# Shaping a nanobody against a RelE/ParE family toxin

The target was a type II toxin-antitoxin system toxin of the RelE/ParE family, from Planctomycetia. The sequence used may be one domain of the protein.

Target sequence: MFEYEWLEPILDKLTRIYVSLDVPSRDRMAGAVEGFNARLASEPLDVGESRVGGYRVAFVSVLMITFHVNLTTRRVRVTDVIRFGR

Starting nanobody (VHH): QVQLVESGGGLVQAGGSLTLSCVASGRPVSKYTIGWFRQAPGKEREFVAAIQRLFGSTNYADSVKGRFTISRDDAKNTVYLQMNSLKPEETAVYYCAAVSRSRSRPRPEYFDYWGQGTQVTVSS

The predicted pose of the binder on its target:
Amino acid sequence: MFEYEWLEPILDKLTRIYVSLDVPSRDRMAGAVEGFNARLASEPLDVGESRVGGYRVAFVSVLMITFHVNLTTRRVRVTDVIRFGR
Amino acid sequence: QVQLVESGGGLVQAGGSLTLSCVASGRPVSKYTIGWFRQAPGKEREFVAAIQRLFGSTNYADSVKGRFTISRDDAKNTVYLQMNSLKPEETAVYYCAAVSRSRSRPRPEYFDYWGQGTQVTVSS
Repeated sequence: MFEYEWLEPILDKLTRIYVSLDVPSRDRMAGAVEGFNARLASEPLDVGESRVGGYRVAFVSVLMITFHVNLTTRRVRVTDVIRFGR
Repeated sequence: QVQLVESGGGLVQAGGSLTLSCVASGRPVSKYTIGWFRQAPGKEREFVAAIQRLFGSTNYADSVKGRFTISRDDAKNTVYLQMNSLKPEETAVYYCAAVSRSRSRPRPEYFDYWGQGTQVTVSS
């Protein structure tokens, strides 16, 4: 129902985090992010916690992911990712 | 900027197979979501298959699922579309396209870079 988008700078950051991990951790993060994307496409308002201005924050594997939900256009944009866990 | 060149099109009988290639240059193909689109005469360009930049996940149009396979070879900087069990209605110009974002629904207007296309003709 919703369309999601990961912007190029955010994908670059995600790639840098991904390559810093050992192989089992890479696999776990990839699976977790794919599950997160599926949730963004279906029920993004059930994902993570609300912030000001339509932004939300979720913790996914070792990541903290910030995203914006536009209810009018039914679009979700991932706007930041940082490594949260060790 | 990335440049894309398709090859592998041609004439094939219905039920036959073809492999299309999309060779990228200028930048690594792994930095892009790569999509295959097709356009039959008098019709709009339509989505066929994509391989996402994010983890190499694949998407297919319902009409080609189970018959077409998209794959990527980073060492050759090339994306392939294996087309099996081809039907006459799949006659079209096939285009390779690239974008550096990841999106849930590949649409032609989301792609920034396009190849010149390769003709596929499926005879009955």

Residues are numbered sequentially along each chain, without an antibody numbering scheme. All structures and binding effects described here were computed, and none was measured.

The site had two parts. One was an extended stretch of target chain near the N terminus, including Glu3, Tyr4, Glu5, Trp6 and Leu7, which the binder's CDR3 ran alongside. The other was a helical surface facing mainly CDR2, where Leu11, Tyr18, Ala30 and Val33 lay among the acidic Glu8, Asp12 and Glu34.

Each candidate carried one swap in the binder and was compared with the baseline, meaning the best design up to that point.

## F55V

Phe55, in the binder's CDR2, rested against target Tyr18, Ala30 and Val33. The prediction was that F55V weakened binding.

Valine kept Ala30 and Val33 but no longer reached Tyr18. Binder Leu54 shifted from target Trp6 and Leu11 toward Thr15 and Tyr18, and binder Ser57 lost its hydrogen bond to target Glu34. Valine was probably too small to fill a patch that the ring had spanned. The swap was dropped.

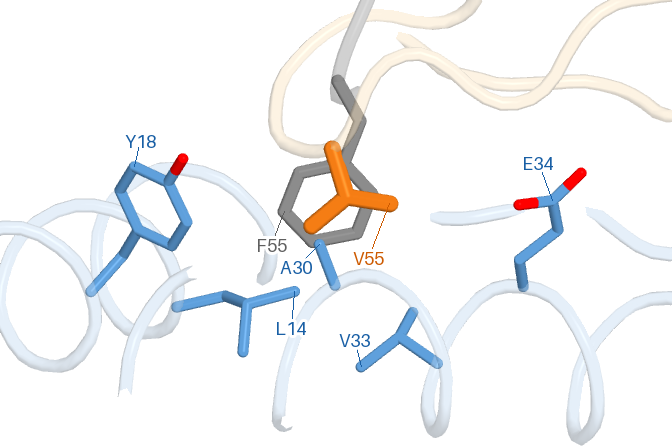
F55V near target Tyr18, Ala30 and Val33, with the old side chain in gray, the new one in orange and target residues in blue. Dashes in these pictures mark polar contacts in a single prediction; some don't hold up in repeat predictions, and the text doesn't count them.

## S104R

Binder Ser104, in CDR3, lay against target Tyr4 and hydrogen bonded to its backbone, partly through its own main chain. With S104R, the complex was expected to form less readily.

Arginine kept the main-chain pairing and reached target Met1, Phe2 and Glu3, forming a salt bridge with the last. However, the serine's additional bond to Tyr4 vanished, and binder Arg107 and Tyr110 both lost their hold on Glu3. The new salt bridge apparently displaced existing interactions, and the baseline stood.

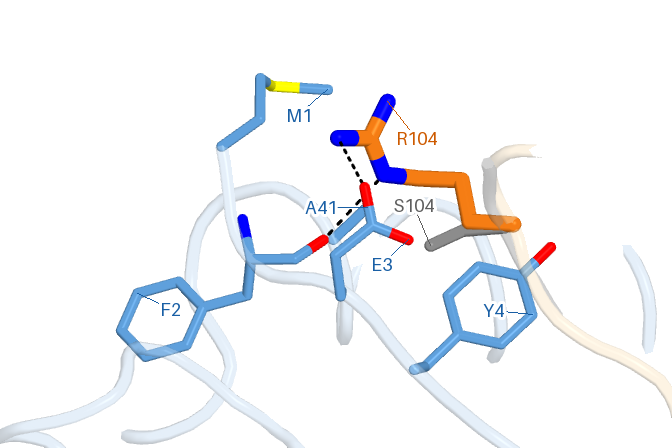
S104R beside target Met1, Phe2, Glu3 and Tyr4.

## R101L

Arg101, in the binder's CDR3, formed a salt bridge with target Glu5 and leaned on Leu7. For the R101L variant, predicted binding deteriorated sharply.

The complex could not be modelled with confidence, so no new contacts could be read from it. One possibility is that a purely nonpolar side chain suited this spot between target Glu5 and Glu8 poorly. Arginine stayed.

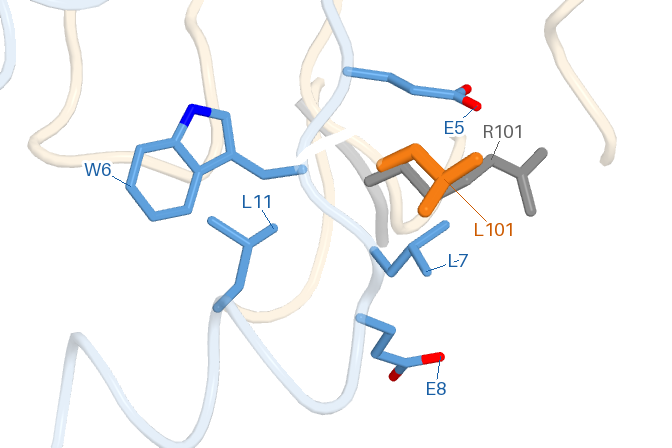
R101L with target Glu5, Leu7 and Glu8.

## S102E

Binder Ser102, also in CDR3, made a main-chain hydrogen bond with target Trp6 and touched Leu11. With S102E, the computed affinity stayed about where it was.

Glutamate preserved these interactions and added packing against Trp6. Any benefit from its longer carbon chain may have been offset by placing a charge beside hydrophobic residues. The baseline was unchanged.

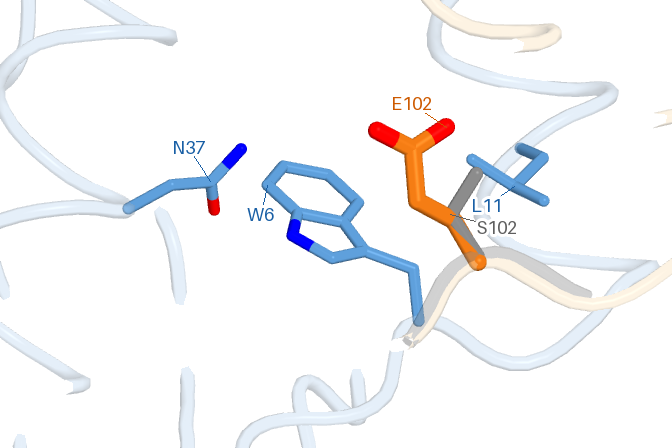
S102E next to target Trp6 and Leu11.

## R103K

Arg103 of the binder's CDR3 lay along target Glu5 and formed a salt bridge with it, while sitting close to the like charge of target Arg75. In the R103K variant, the modelled interaction was weakened.

Lysine kept the packing and the salt bridge and escaped the close approach to Arg75, so the contacts did not explain the loss. Arginine's broad guanidinium group may engage a carboxylate better here. It was retained.

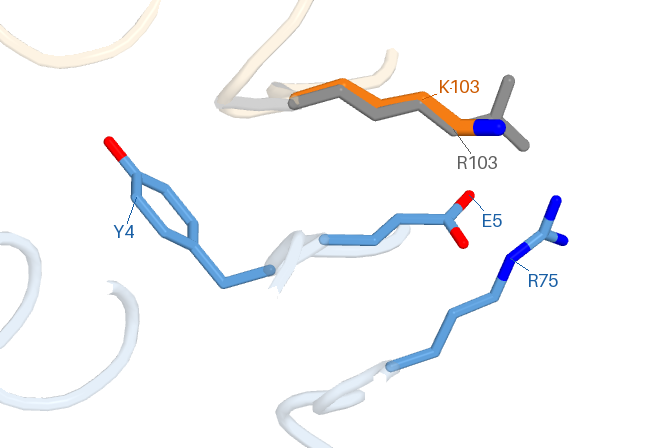
R103K with target Tyr4, Glu5 and Arg75.

## S102D

This candidate returned to binder Ser102, which paired with the backbone of target Trp6 and touched Leu11. Introducing S102D was predicted to leave binding essentially intact.

Aspartate made the same contacts as serine. The position probably tolerated both acidic residues because its hydrogen bond came from the main chain, which neither swap altered. With no gain, the baseline held.

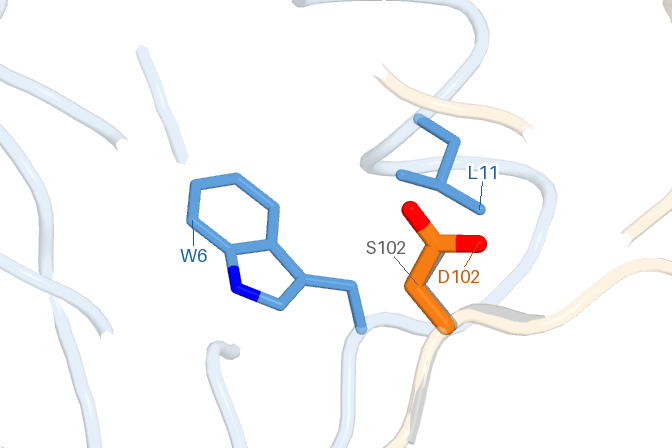
S102D next to target Trp6 and Leu11.

## S104W

Binder Ser104 sat snugly against target Tyr4, hydrogen bonded to its backbone. The models suggested that S104W weakened binding.

Tryptophan made no lasting contact with the target, and the pose shifted. Binder Lys31 and Arg53 gained salt bridges to target Asp12 and Glu8, respectively, and Phe55 reached target Leu14. Meanwhile, binder Ser100 left Glu8 and Leu54 left Trp6. The indole was probably too bulky to let the backbones pair, and the swap was discarded.

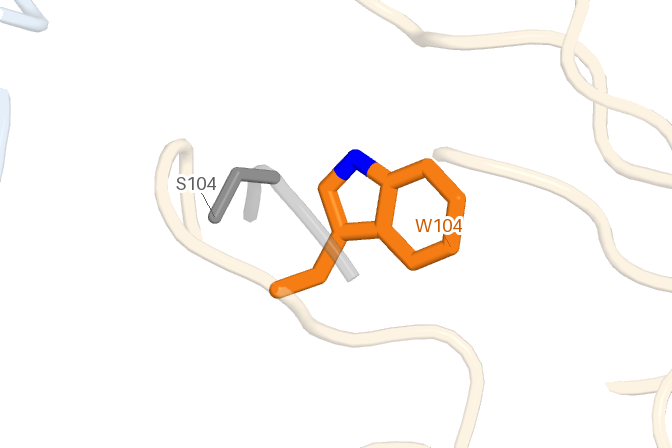
S104W with the old binder laid onto the new pose and no target residue close enough to be drawn.

## P106F

Pro106, in the binder's CDR3, had no persistent contact with the target. Once the binder carried P106F, its complex was expected to form more readily.

Phenylalanine made no persistent contact either, and binder Ser100 lost its hydrogen bond to target Glu8, so the contacts did not account for the gain. Removing proline's backbone constraint, or adding a ring, may have helped the loop settle into a suitable shape. P106F became the baseline.

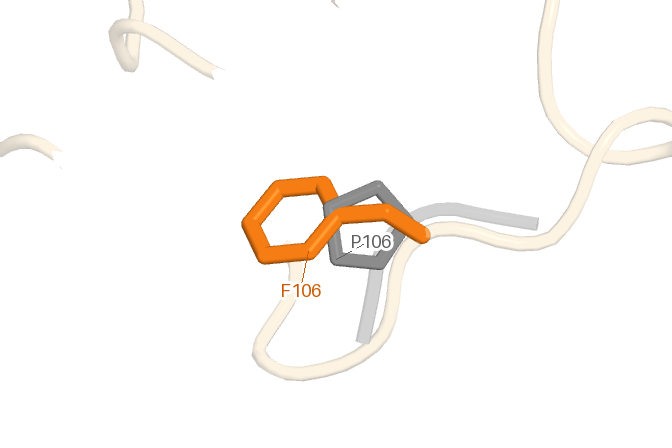
P106F, with no target residue near enough to be drawn.

## R101M

In the model of this new baseline, binder Arg101 rested on target Leu7, without a steady salt bridge to Glu5. For the R101M variant, predicted binding deteriorated.

Methionine kept the Leu7 contact, and binder Ser100 regained its hydrogen bond to target Glu8, which left the decline without an obvious cause. Taken with the leucine result, it suggested that this position preferred a polar group. The swap was not kept.

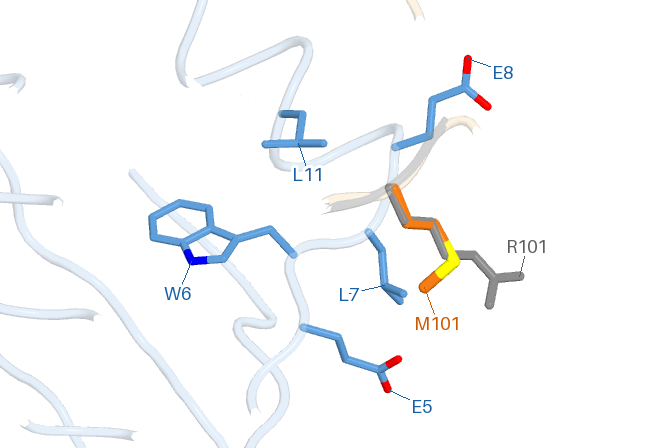
R101M with target Glu5, Leu7 and Glu8.

## L54Y

Leu54, in the binder's CDR2, nestled against target Trp6 and Leu11. With L54Y, the computed affinity fell steeply.

Tyrosine kept Leu11 but traded Trp6 for Leu14. Its rigid ring and polar hydroxyl probably fitted this hydrophobic surface less well than a compact aliphatic group. Leucine remained.

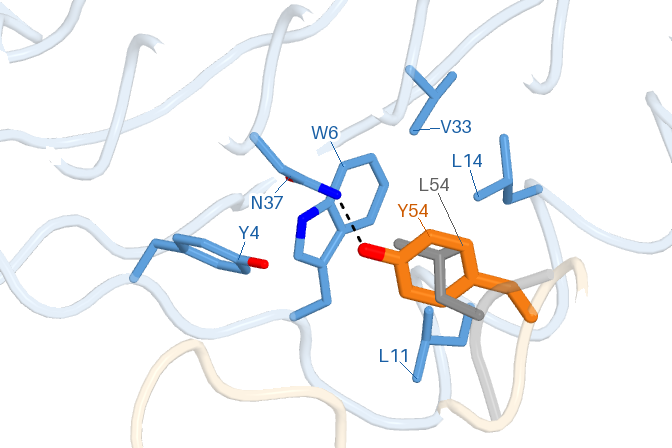
L54Y among target Trp6, Leu11 and Leu14.

## S100Y

Binder Ser100, in CDR3, lay against target Glu8. In the S100Y variant, the modelled interaction was greatly weakened.

Tyrosine also touched Glu8, so the contacts offered no explanation. A large ring might have crowded the interface or disturbed the loop. The baseline kept its serine.

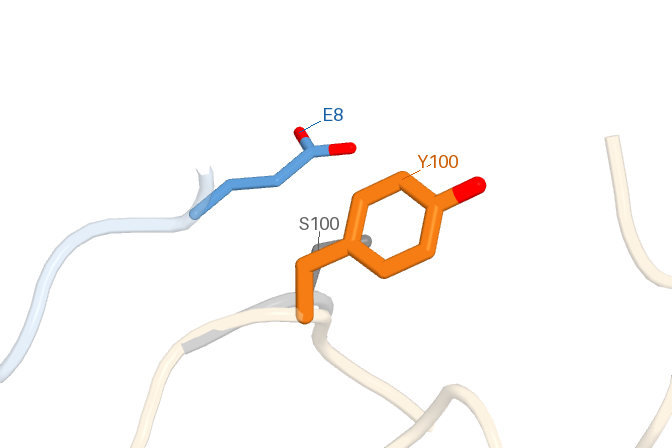
S100Y beside target Glu8.

## S104T

Binder Ser104 still touched target Tyr4 and hydrogen bonded to its backbone. Introducing S104T was predicted to lower binding substantially.

Threonine preserved every interaction with Tyr4. Elsewhere, binder Ser100 regained its bond to target Glu8, and Ser102 gained contact with target Trp6 as Leu54 lost it. These small changes did not explain so large a drop. Given the arginine and tryptophan results, even an extra methyl group may have been too much here. The swap was set aside.

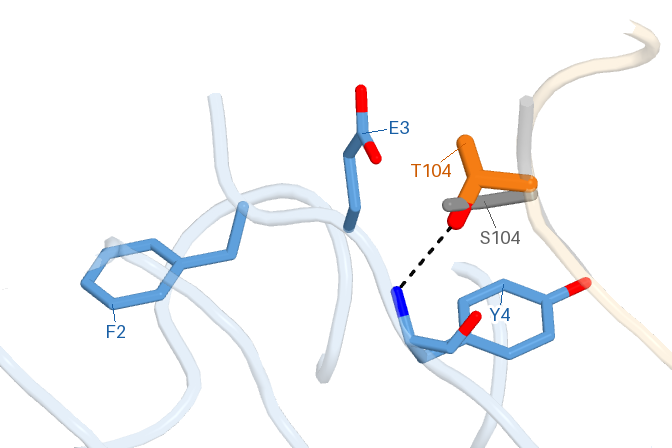
S104T beside target Phe2, Glu3 and Tyr4.

## S102V

Binder Ser102 paired with the main chain of target Trp6 and made contact with Leu11. The prediction was that S102V strengthened binding.

Valine kept the pairing and fitted against both Trp6 and Leu11, although binder Ser57 lost its bond to target Glu34. Glutamate had touched the same residues without benefit, so the likely advantage was valine's nonpolar character, perhaps helped by its preference for an extended backbone. The baseline became P106F+S102V.

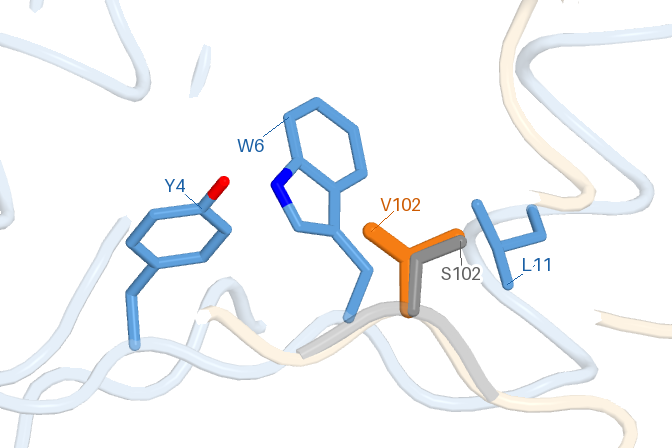
S102V with target Tyr4, Trp6 and Leu11.

## R101N

In this baseline, binder Arg101 again formed a salt bridge with target Glu5 while resting on Leu7. With R101N, the complex was expected to form more readily.

Asparagine gave up the salt bridge, kept Leu7 and hydrogen bonded to the backbone of target Glu8. Positive charge was therefore dispensable in the models. A short amide probably anchored the loop in a way that the side chains of leucine and methionine could not. R101N joined the baseline.

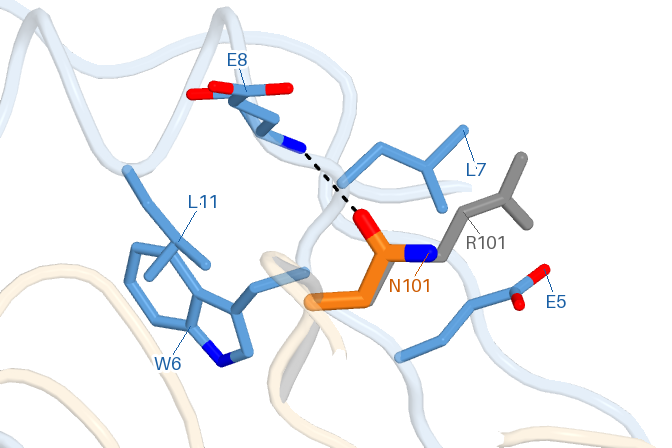
R101N with target Glu5, Leu7 and Glu8.

## R53P

Arg53, in the binder's CDR2, lay over target Leu11 and formed a salt bridge with Asp12. For the R53P variant, predicted binding deteriorated.

Proline only grazed Leu11 and could not pair with Asp12. Binder Leu54 reached target Tyr18 and Ser57 recovered its bond to Glu34, but binder Tyr110 lost its bond to target Glu3. Losing arginine's charge and reach was the likeliest cause, and the baseline stood.

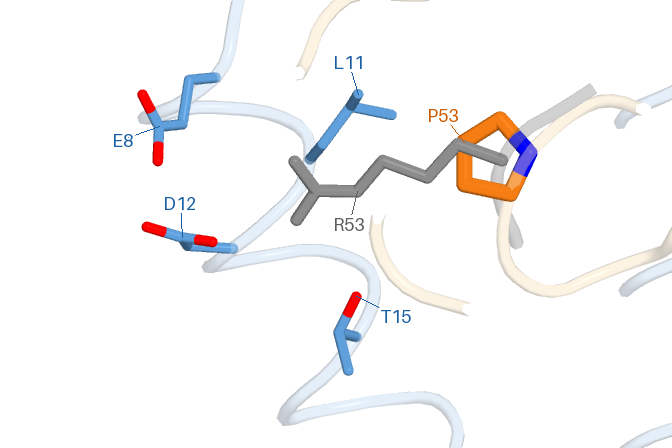
R53P near target Leu11 and Asp12.

## S104P

Binder Ser104 had retained its packing and hydrogen bonding with target Tyr4. With S104P, the computed affinity fell sharply.

Proline touched target Glu3 and Tyr4 but made no hydrogen bond, and binder Arg105 lost its packing against Glu3. New bonds from binder Asn101 to target Glu5 and from Ser57 to Glu34 did not compensate. Proline has neither a backbone NH nor a hydroxyl, which probably explains the broken pairing. Serine stayed.

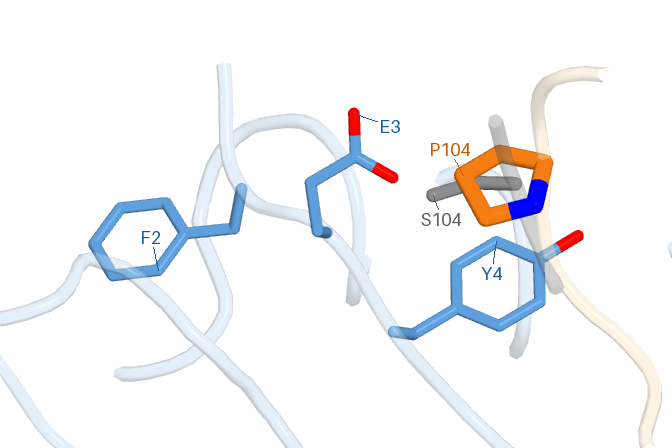
S104P beside target Phe2, Glu3 and Tyr4.

## The resulting design

The best design was R101N+S102V+P106F. It was predicted to bind far better than the starting nanobody, and its interface was modelled with confidence.

Final sequence: QVQLVESGGGLVQAGGSLTLSCVASGRPVSKYTIGWFRQAPGKEREFVAAIQRLFGSTNYADSVKGRFTISRDDAKNTVYLQMNSLKPEETAVYYCAAVSNVRSRFRPEYFDYWGQGTQVTVSS

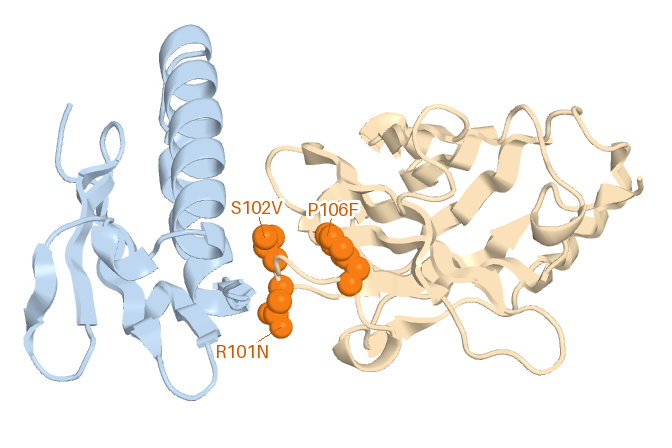
The whole final complex, with the target in pale blue, the binder in pale orange and the side chains that differ from the start as orange spheres.

## What this target wants from a binder

The predictions favored a CDR3 that paired with the target's main chain, through binder position 102 at Trp6 and position 104 at Tyr4. Position 102 did best with nonpolar valine, while acidic residues added nothing. Position 104 favored serine over arginine, tryptophan, threonine and proline. Position 101 preferred a short polar side chain able to bond to the backbone of target Glu8, and position 100 preferred small serine to tyrosine. Phenylalanine was favored over proline at 106, apparently indirectly.

On the helical surface, the models favored hydrophobic residues of suitable shape. Binder Phe55 ended up covering target Leu14, Tyr18, Met29, Ala30 and Val33, with Leu54 beside it on Leu14 and Thr15. The target's acidic residues were met by binder Arg53 at Asp12, Arg103 at Glu5, and Arg107 and Tyr110 at Glu3, though the last pair was never varied.

The predictions argued against shrinking Phe55, putting tyrosine at 54 or 100, placing a nonpolar residue at 101, replacing Ser104, or exchanging Arg53 for proline or Arg103 for lysine.